Side-chain swaps in a minibinder against an Aeromonas winged helix-turn-helix protein

The starting design was a 67-residue minibinder with two helices, modelled against a winged helix-turn-helix domain-containing protein from Aeromonas. Its first helix lay across the target's strands and supplied most of the interface. All structures and effects on binding described here came from computational prediction, and none was measured in the laboratory.

Target sequence: MDPDHAPHLHAFGRFVLDSKQLTLTRSQDGNPTSVRVSAAEARLLHFFLTHAGCLHSKETLLAIGWDGRPVSASSLPVAIANLRRYLDTPEQEAVIRTLPRQGYLLMLSPAAMQAIPTTSPPP

Starting design: SEESEEDRQRKIMLLFEYSEYGREAYKIQQILKAGRDSMSKEEIERYEKQLAEYYQKQRELMEEVLQ

Backbone model:
């Protein structure tokens, strides 16, 4: 999605995150289904999408998801578990990896990356 | 001003279609990458024409999203 004209819709693979309405919609055989996500989950997923493949520390993700507010120690692991559940499809287009003691990263499949709109037109 | 639910759903469906054409284009790119040296010029031109059609569909879909 061109961020200048619809900055709240974030397409990747067979998913669209709506960071304004707080929904994650997926397409399965032409039948879209949606789940509601928390504000923290949407912020984390959006941050992951804009920094795919990069390792992010627990501290960075806590700051992003909860705006620096103090939260319980389980808040991030619970949010990560929920995101994993939402993203769990047979295609495995978007996978959150845990690197013990180091943090988390999002892996996007090459096909999912080709589906992400860019600011430049294709050739 | 607030985006209508109908307009939001229209954009989401257009983005799914955009993504589908992106995946199909990726498949053609892989075919060309793997087999170009063993293909005739006519085969290569057919795949390149199909790629151009998928890219054109993506451009049209994005124009609709931005409306």
């Amino acid at each position: 999605m061109d961020p200048d004209h619809a900055p709240h819709l974030h397409a990747f693979g067979r998913f669209v995150l709506d960071s304004k309405q707080l929904t994650l919609t997926r397409s399965q055989d032409g039948n879209p289904t949606s789940v509601r996500v928390s504000a923290a989950e949407a912020r984390l997923l959006h941050f992951f999408l804009t920094h795919a493949g990069c390792l992010h520390s627990k501290e960075t993700l806590l700051a992003i998801g909860w705006d620096g507010r103090p939260v319980s120690a389980s808040s991030l692991p619970v949010a990560i578990a929920n995101l994993r559940r939402y993203l769990d499809t047979p295609e495995q287009e978007a996978v959150i990896r845990t690197l013990p003691r180091q943090g988390y990263l999002l892996m996007l499949s090459p096909a999912a990356m080709q589906a992400i709109p860019t600011t430049s037109p294709p050739p | 001003s607030e985006e209508s639910e109908e307009d939001r759903q229209r954009k989401i469906m257009l983005l799914f279609e955009y993504s589908e054409y992106g995946r199909e284009a990726y498949k053609i790119q892989q075919i060309l990458k793997a087999g170009r040296d063993s293909m005739s010029k006519e085969e290569i031109e057919r795949y390149e024409k199909q790629l151009a059609e998928y890219y054109q569909k993506q451009r049209e879909l994005m124009e609709e999203v931005l409306q």

Near the beginning of the binder's first helix, R8 formed a salt bridge with target D18 and leaned on target Q21. Binder K11, I12 and L15 covered a nonpolar strand surface made of target L9, A11 and V16, while binder M13 met target P32. Binder F16 spread over target R14, F15, V16, T25, R26 and S27. Farther along, binder S19 hydrogen-bonded to the backbone of target G13, binder R23 lay against the like-charged target R14, and binder Y26 rested on the target helix at P110, A111 and Q114.

Around the edges, binder E3 hydrogen-bonded to target H8, and binder Y18 and M62 touched target P117. Y55, V65 and L66 in the binder's second helix reached target P122, M1 and H5, respectively. This design served as the first running best.

Design 1. Following R8Y/L15F, the target was predicted to be bound far worse than by the running best. Both swaps fell in the first helix, where binder R8 had paired with target D18 and binder L15 had fitted against target M1, L9, A11 and V16. The variant could not be placed reliably on the target. Tyrosine cannot form a salt bridge, and phenylalanine may have been too bulky for the leucine site, but the two effects could not be separated. Neither swap was kept.

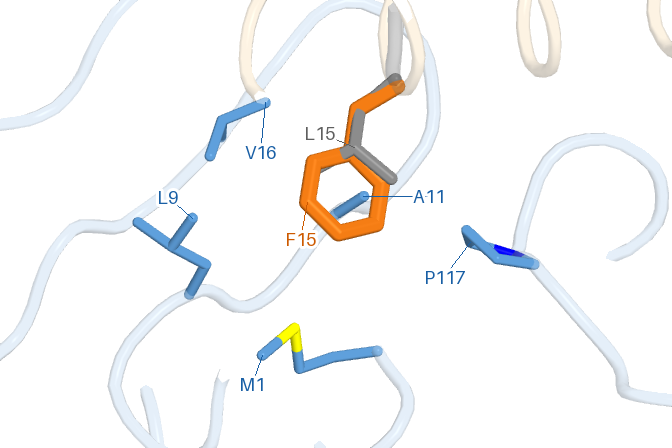
Binder L15F beside target M1, L9, A11, V16 and P117, with the old side chain in gray, the new one in orange and target residues in blue. Throughout, dashed lines are the polar contacts of just the one model drawn; some don't hold up in repeat predictions, and the text doesn't count them.

Design 2. When F16V/S19Y was introduced into the binder, predicted binding weakened sharply. Binder F16 had covered a broad patch running from target R14 to S27 across the strands, and binder S19 had bonded to the backbone of target G13. No dependable arrangement emerged for the new complex. Valine has less reach and suits a helix less well, while tyrosine needs much more room than serine, so either could have been responsible. The starting design remained the running best.

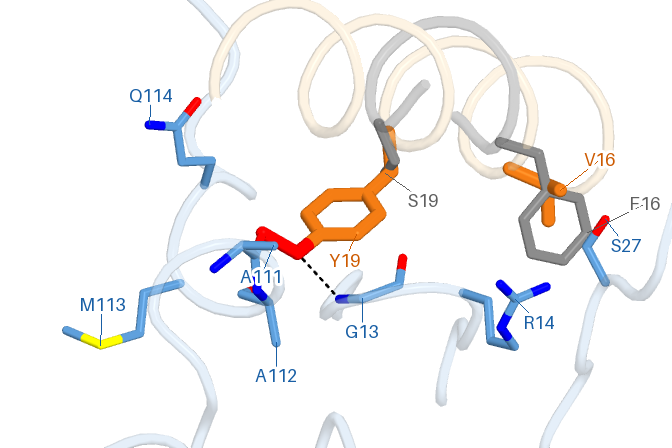
Binder F16V/S19Y with target G13, R14, S27 and A111 through Q114.

Design 3. With the running best as the baseline, S19N/R23F raised predicted affinity for the target. Binder N19 kept the hydrogen bond to the backbone of target G13 and also reached target A115. Where binder R23 had put a positive charge beside target R14, F23 laid a neutral ring against target G13, R14, A111 and A112. Binder E20 gained a salt bridge with target R14, and binder I12 picked up target L9. Relief of the repulsion and better cover of the small alanines plausibly helped, although neither swap could be credited alone. Both were carried forward.

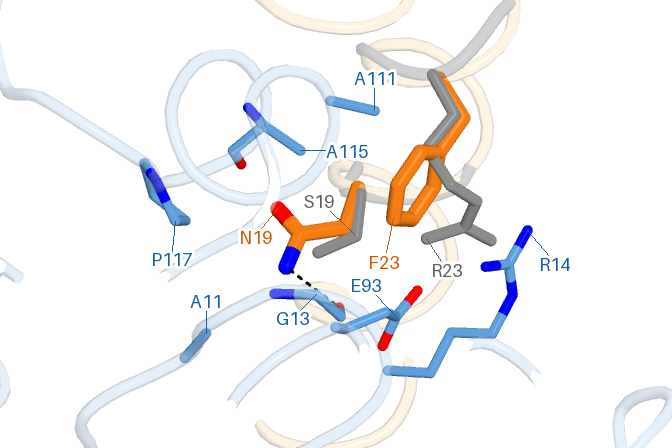
Binder S19N/R23F among target G13, R14, E93, A111 and A115.

Design 4. Following F23K, the target was expected to be held far less well than by the running best. The binder lost the ring that had spanned target G13, R14, A111 and A112, and the prediction no longer settled on a trustworthy placement. Lysine returned a positive charge to the neighborhood of target R14 and offered no flat face. Since the starting design had docked with arginine here, the loss of shape probably mattered along with the charge. F23 stayed.

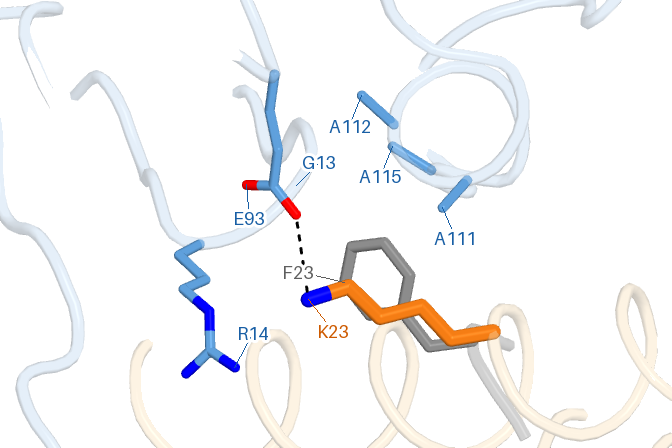
Binder F23K near target G13, R14, E93, A111, A112 and A115.

Design 5. When R8N/L66Y was introduced, modelled binding weakened. Binder N8 hydrogen-bonded to target H8 and D18, replacing arginine's salt bridge to D18 and its contact with target Q21. At the end of the second helix, binder Y66 rested on target H5, which L66 had only grazed. Trading a charged pair for neutral hydrogen bonds may have cost more than the tyrosine returned, though the swaps were not tested apart. Both were dropped.

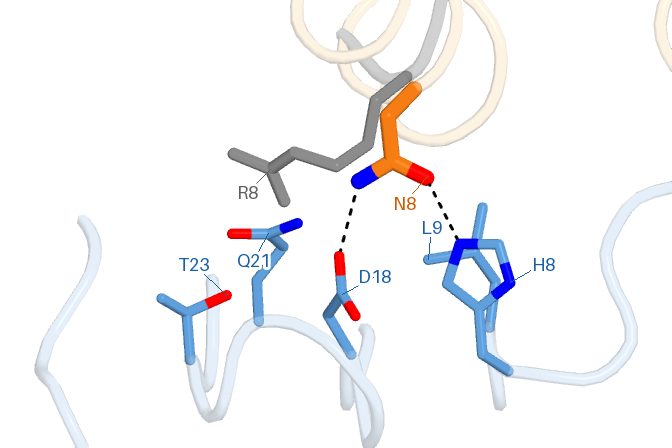
Binder R8N with target H8, L9, D18, Q21 and T23.

Design 6. Against the running best, E2M kept predicted affinity at about baseline. Position 2 lay in the loop ahead of the binder's first helix, and neither glutamate nor methionine made a lasting contact with the target. The added hydrophobic side chain apparently had nothing to bury itself against. The running best was unchanged.

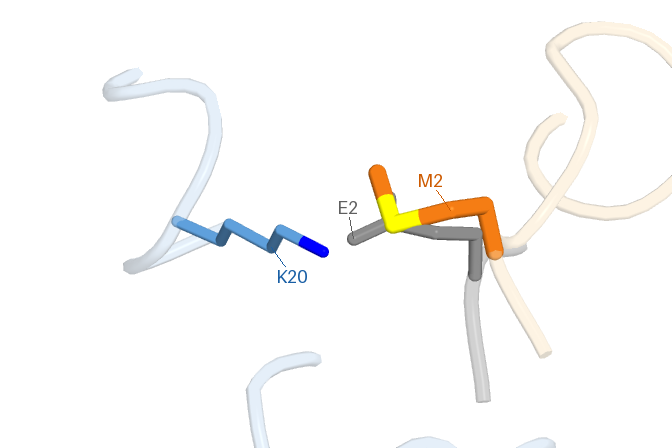
Binder E2M shown with target K20.

Design 7. Following R8K, the target was predicted to be bound much more weakly than by the running best. Binder R8 had formed a salt bridge with target D18 and lain against target Q21, whereas K8 scarcely brushed either. Positive charge alone was therefore not enough in the model. Arginine's longer reach and its flat guanidinium group, which can donate several hydrogen bonds to a carboxylate, were the likely difference. R8 was retained.

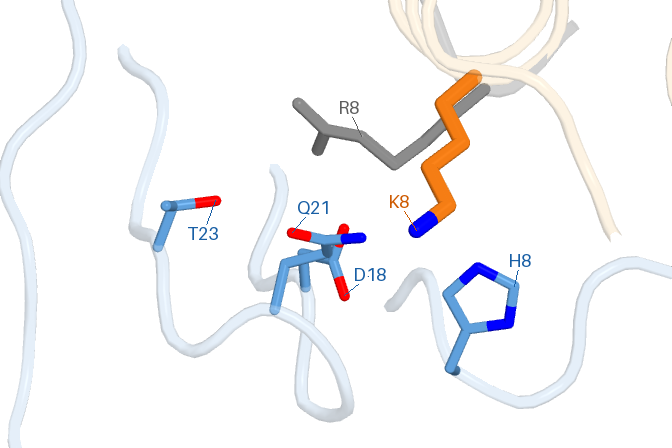
Binder R8K beside target H8, D18, Q21 and T23.

Design 8. When E2K/F23W went into the binder, computed binding fell steeply. Binder position 2 still had no stable partner. Binder W23 touched only target A111, giving up the contacts F23 had made with target G13, R14 and A112, although binder R8 gained a hydrogen bond to target T23. A poor fit of the larger indole between the target's loop and helix seemed the likelier cause, but an effect of the charge reversal at position 2 could not be excluded. Neither swap was adopted.

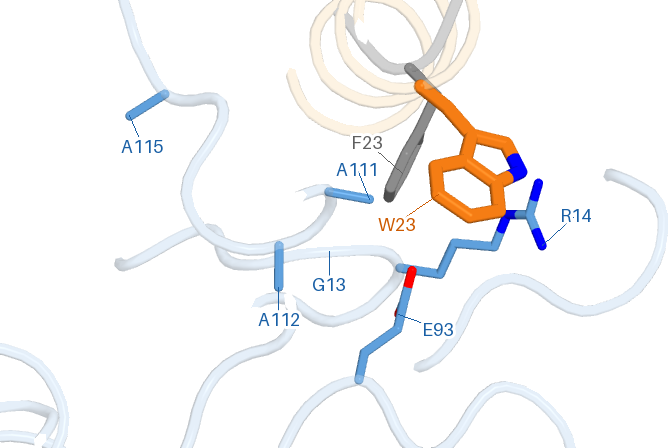
Binder F23W among target G13, R14, E93, A111, A112 and A115.

Design 9. Relative to the running best, L15T/F23Y greatly lowered predicted affinity. Binder L15 had covered target L9, A11 and V16, and binder F23 had occupied the site by target G13, R14, A111 and A112. The variant's position was too uncertain for new contacts to be read. Threonine is shorter and more polar than leucine and less favorable in a helix, while tyrosine adds a hydroxyl that needs a partner or water. Either might have unsettled the interface, and the pair was discarded.

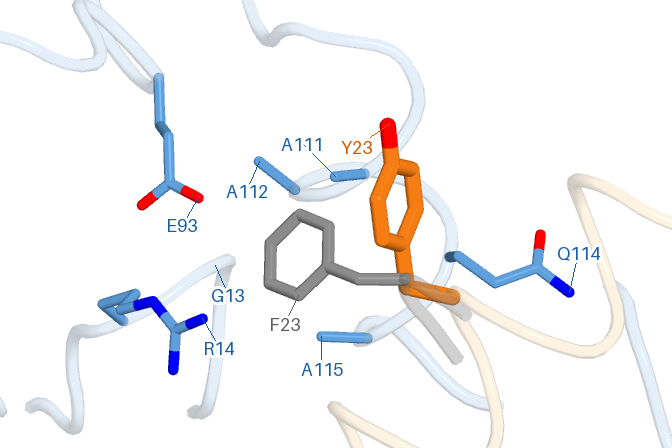
Binder F23Y with target G13, R14, E93, A111, A112, Q114 and A115.

Design 10. Following F16L, the target was predicted to be bound better than by the running best. Binder L16 held on to target R14, F15, V16 and S27 but no longer reached target T25 or R26. Binder I12 took up the contact with target T25, binder R8 added a hydrogen bond to target T23, and binder Y55 met target P123. The smaller, helix-friendly leucine may have let its neighbors settle against the strands while keeping the patch covered. F16L joined S19N/R23F in the running best.

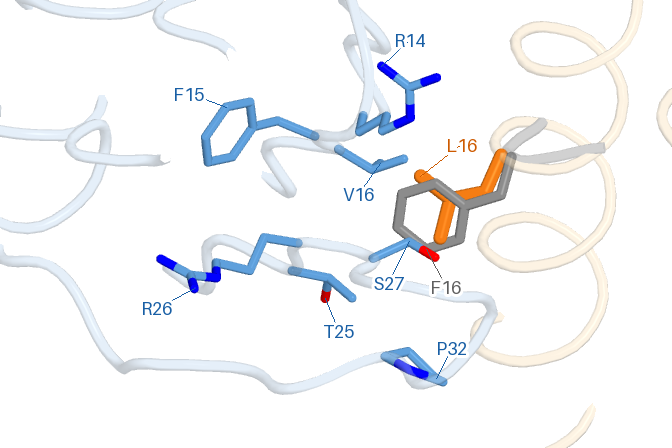
Binder F16L beside target R14, F15, V16, T25, R26, S27 and P32.

Design 11. When I12W was introduced, expected binding dropped a long way. Binder I12 had nestled against target L9, V16 and T25, and with tryptophan no credible docking was found. The strand surface probably had no room for an indole beneath the helix, so the added bulk may have pushed the partners apart. I12 was kept.

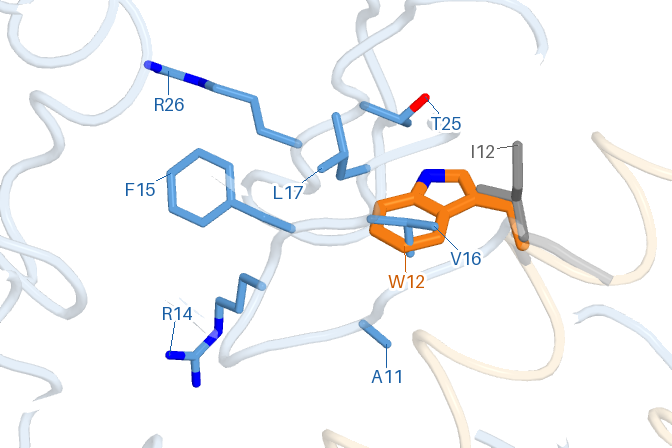
Binder I12W laid onto the earlier design's pose, with target A11, R14, F15, V16, L17, T25 and R26.

Design 12. With the running best as the baseline, R8E/L66M cut predicted affinity severely. Binder R8 had engaged target D18, Q21 and T23. E8 instead lay against target H8 and hydrogen-bonded to it, with its negative charge close to target D18. Binder M66 still touched target H5 but lacked the backbone hydrogen bond seen with L66, and binder Y55 lost target P123. Turning a salt bridge into a repulsion was the most plausible cause, in line with the sensitivity seen for R8K. The pair was not carried forward.

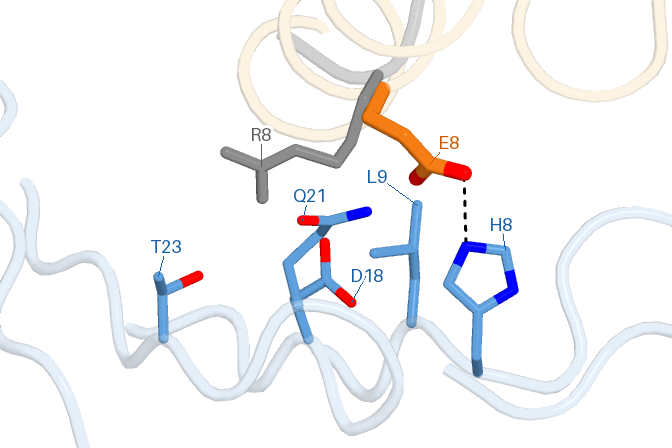
Binder R8E near target H8, L9, D18, Q21 and T23.

Design 13. Following L16E/F23W, the modelled hold on the target was far poorer than that of the running best. Binder L16 had lain over target R14, F15, V16 and S27, and binder F23 over target G13, R14, A111, A112 and now A115. The variant had no reliable bound position. Glutamate put a charge where a nonpolar side chain had been sheltered, and tryptophan had already fitted poorly in design 8, so both may have contributed. The running best stood.

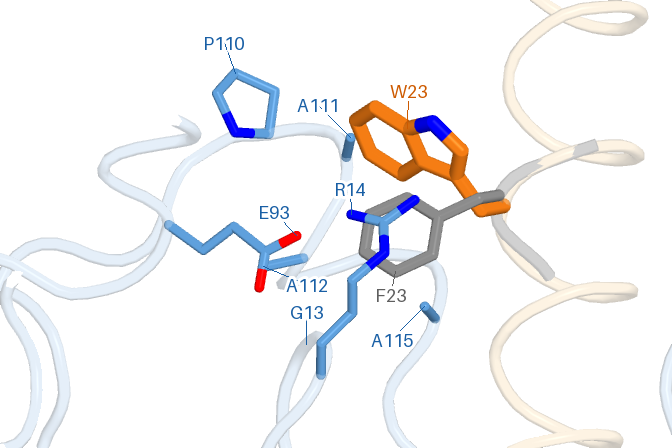
Binder F23W laid onto the earlier design's pose, with target G13, R14, E93, P110, A111, A112 and A115.

Design 14. When Y18R/L66M was introduced, predicted binding improved. Binder R18, in the first helix, lay against target P117 as the tyrosine had, and binder M66 stayed on target H5 without the earlier backbone hydrogen bond. Elsewhere, binder Q58 gained a hydrogen bond to the backbone of target A115, and binder E20 settled against target R14. Binder L15 lost a contact with target P117, and binder Y55 lost target P123. These mixed changes did not clearly explain the gain or assign it to one swap. Both swaps entered the running best.

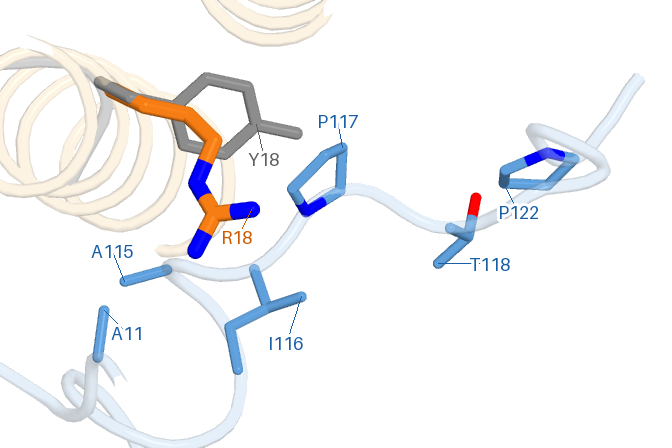
Binder Y18R with target A11, A115, I116, P117, T118 and P122.

Design 15. Compared with the running best, L16H/Q58N lowered computed affinity by a wide margin. Binder L16 had covered target R14, F15, V16 and S27, while Q58 in the binder's second helix had bonded to the backbone of target A115 and touched target P117. The new complex could not be modelled with confidence. Histidine is more polar than leucine, and asparagine may have been too short to reach the backbone, but their shares of the loss were unknown. Neither was kept.

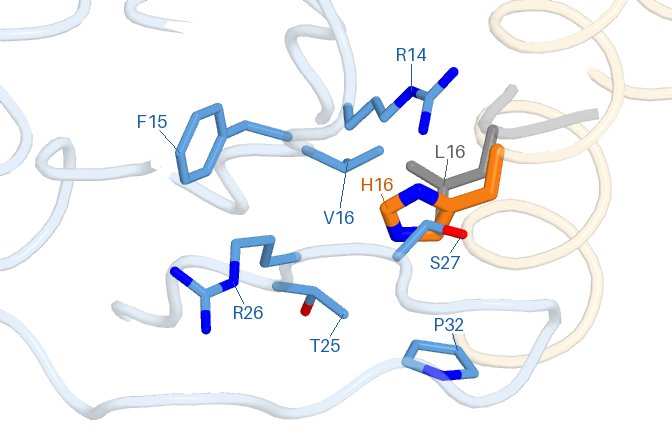
Binder L16H beside target R14, F15, V16, T25, R26, S27 and P32.

Design 16. Following L15K/F23Y, the target was predicted to be bound worse than by the running best. Binder K15 preserved leucine's contacts with target L9 and A11 and added a hydrogen bond to the L9 backbone. Binder Y23 kept the contacts of F23 and added a hydrogen bond to target E93. The contacts alone did not account for the decline, though stripping water from the new polar groups may have cost more than their bonds repaid. Tyrosine could evidently fit here, which cast some suspicion on L15T in design 9, albeit in a different background. Both swaps were set aside.

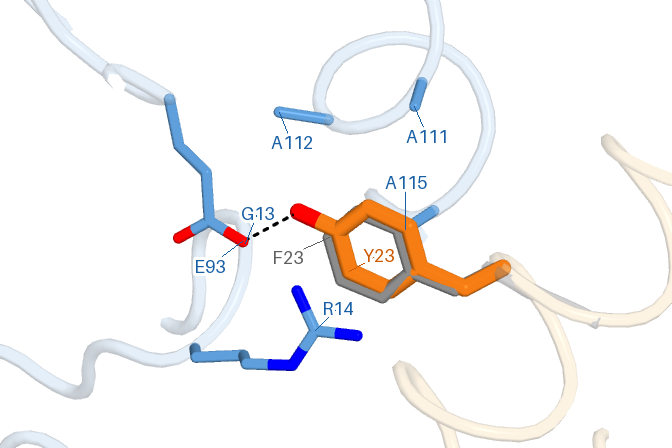
Binder F23Y among target G13, R14, E93, A111, A112 and A115.

Design 17. When L16P/R18E was introduced, predicted binding weakened greatly. Binder L16 had sat on target R14, F15, V16 and S27, and binder R18 on target P117, but the variant found no convincing placement. Proline lacks the backbone NH that a helix relies on and probably distorted the main binding helix. Any further effect of the charge reversal at position 18 could not be isolated. Neither swap was carried forward.

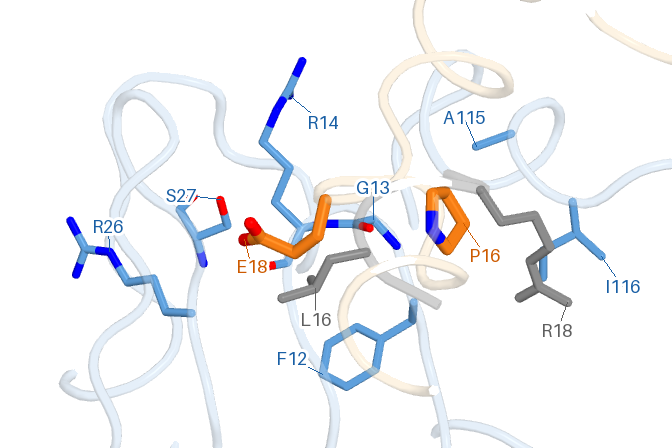
Binder L16P/R18E laid onto the earlier design's pose, with target F12, G13, R14, R26, S27, A115 and I116.

The best design overall was design 14, which differed from the start by F16L/Y18R/S19N/R23F/L66M. It was predicted to bind far better than the starting design, and its interface was modelled with confidence.

Final design: SEESEEDRQRKIMLLLERNEYGFEAYKIQQILKAGRDSMSKEEIERYEKQLAEYYQKQRELMEEVMQ

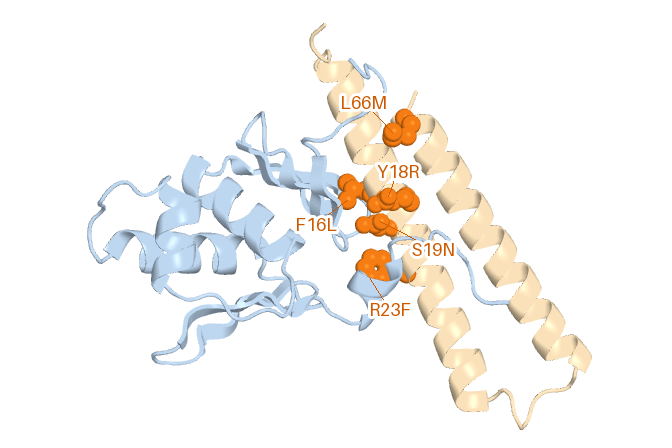
The whole final complex, with the target in pale blue, the binder in pale orange and the side chains that differ from the start as orange spheres.

Taken together, the predictions favored a binder whose first helix laid medium-sized aliphatic side chains across the target's strands: I12 on target L9, V16 and T25, L15 on target L9 and A11, and L16 on target R14, F15, V16 and S27. At one end of this strip they favored arginine at binder position 8, paired with target D18. At the other they favored phenylalanine at position 23, between target G13 and R14 and the alanines of the target helix. Around this core, binder N19 and Q58 bonded to the target backbone, and binder E20 paired with target R14. N19 was favored only in company with F23, and R18 and M66 only as a pair, while position 2 offered no lasting contact.

The clearest things to avoid, each shown by a single swap, were lysine at binder position 8 or 23 and tryptophan at 12. Paired swaps also argued, less directly, against other replacements of R8, bulkier or polar residues at 15, valine, proline or polar residues at 16, tyrosine at 19, and tryptophan or tyrosine at 23. In these models, a close fit on an intact helix appeared to count for more than added bulk or extra hydrogen bonds.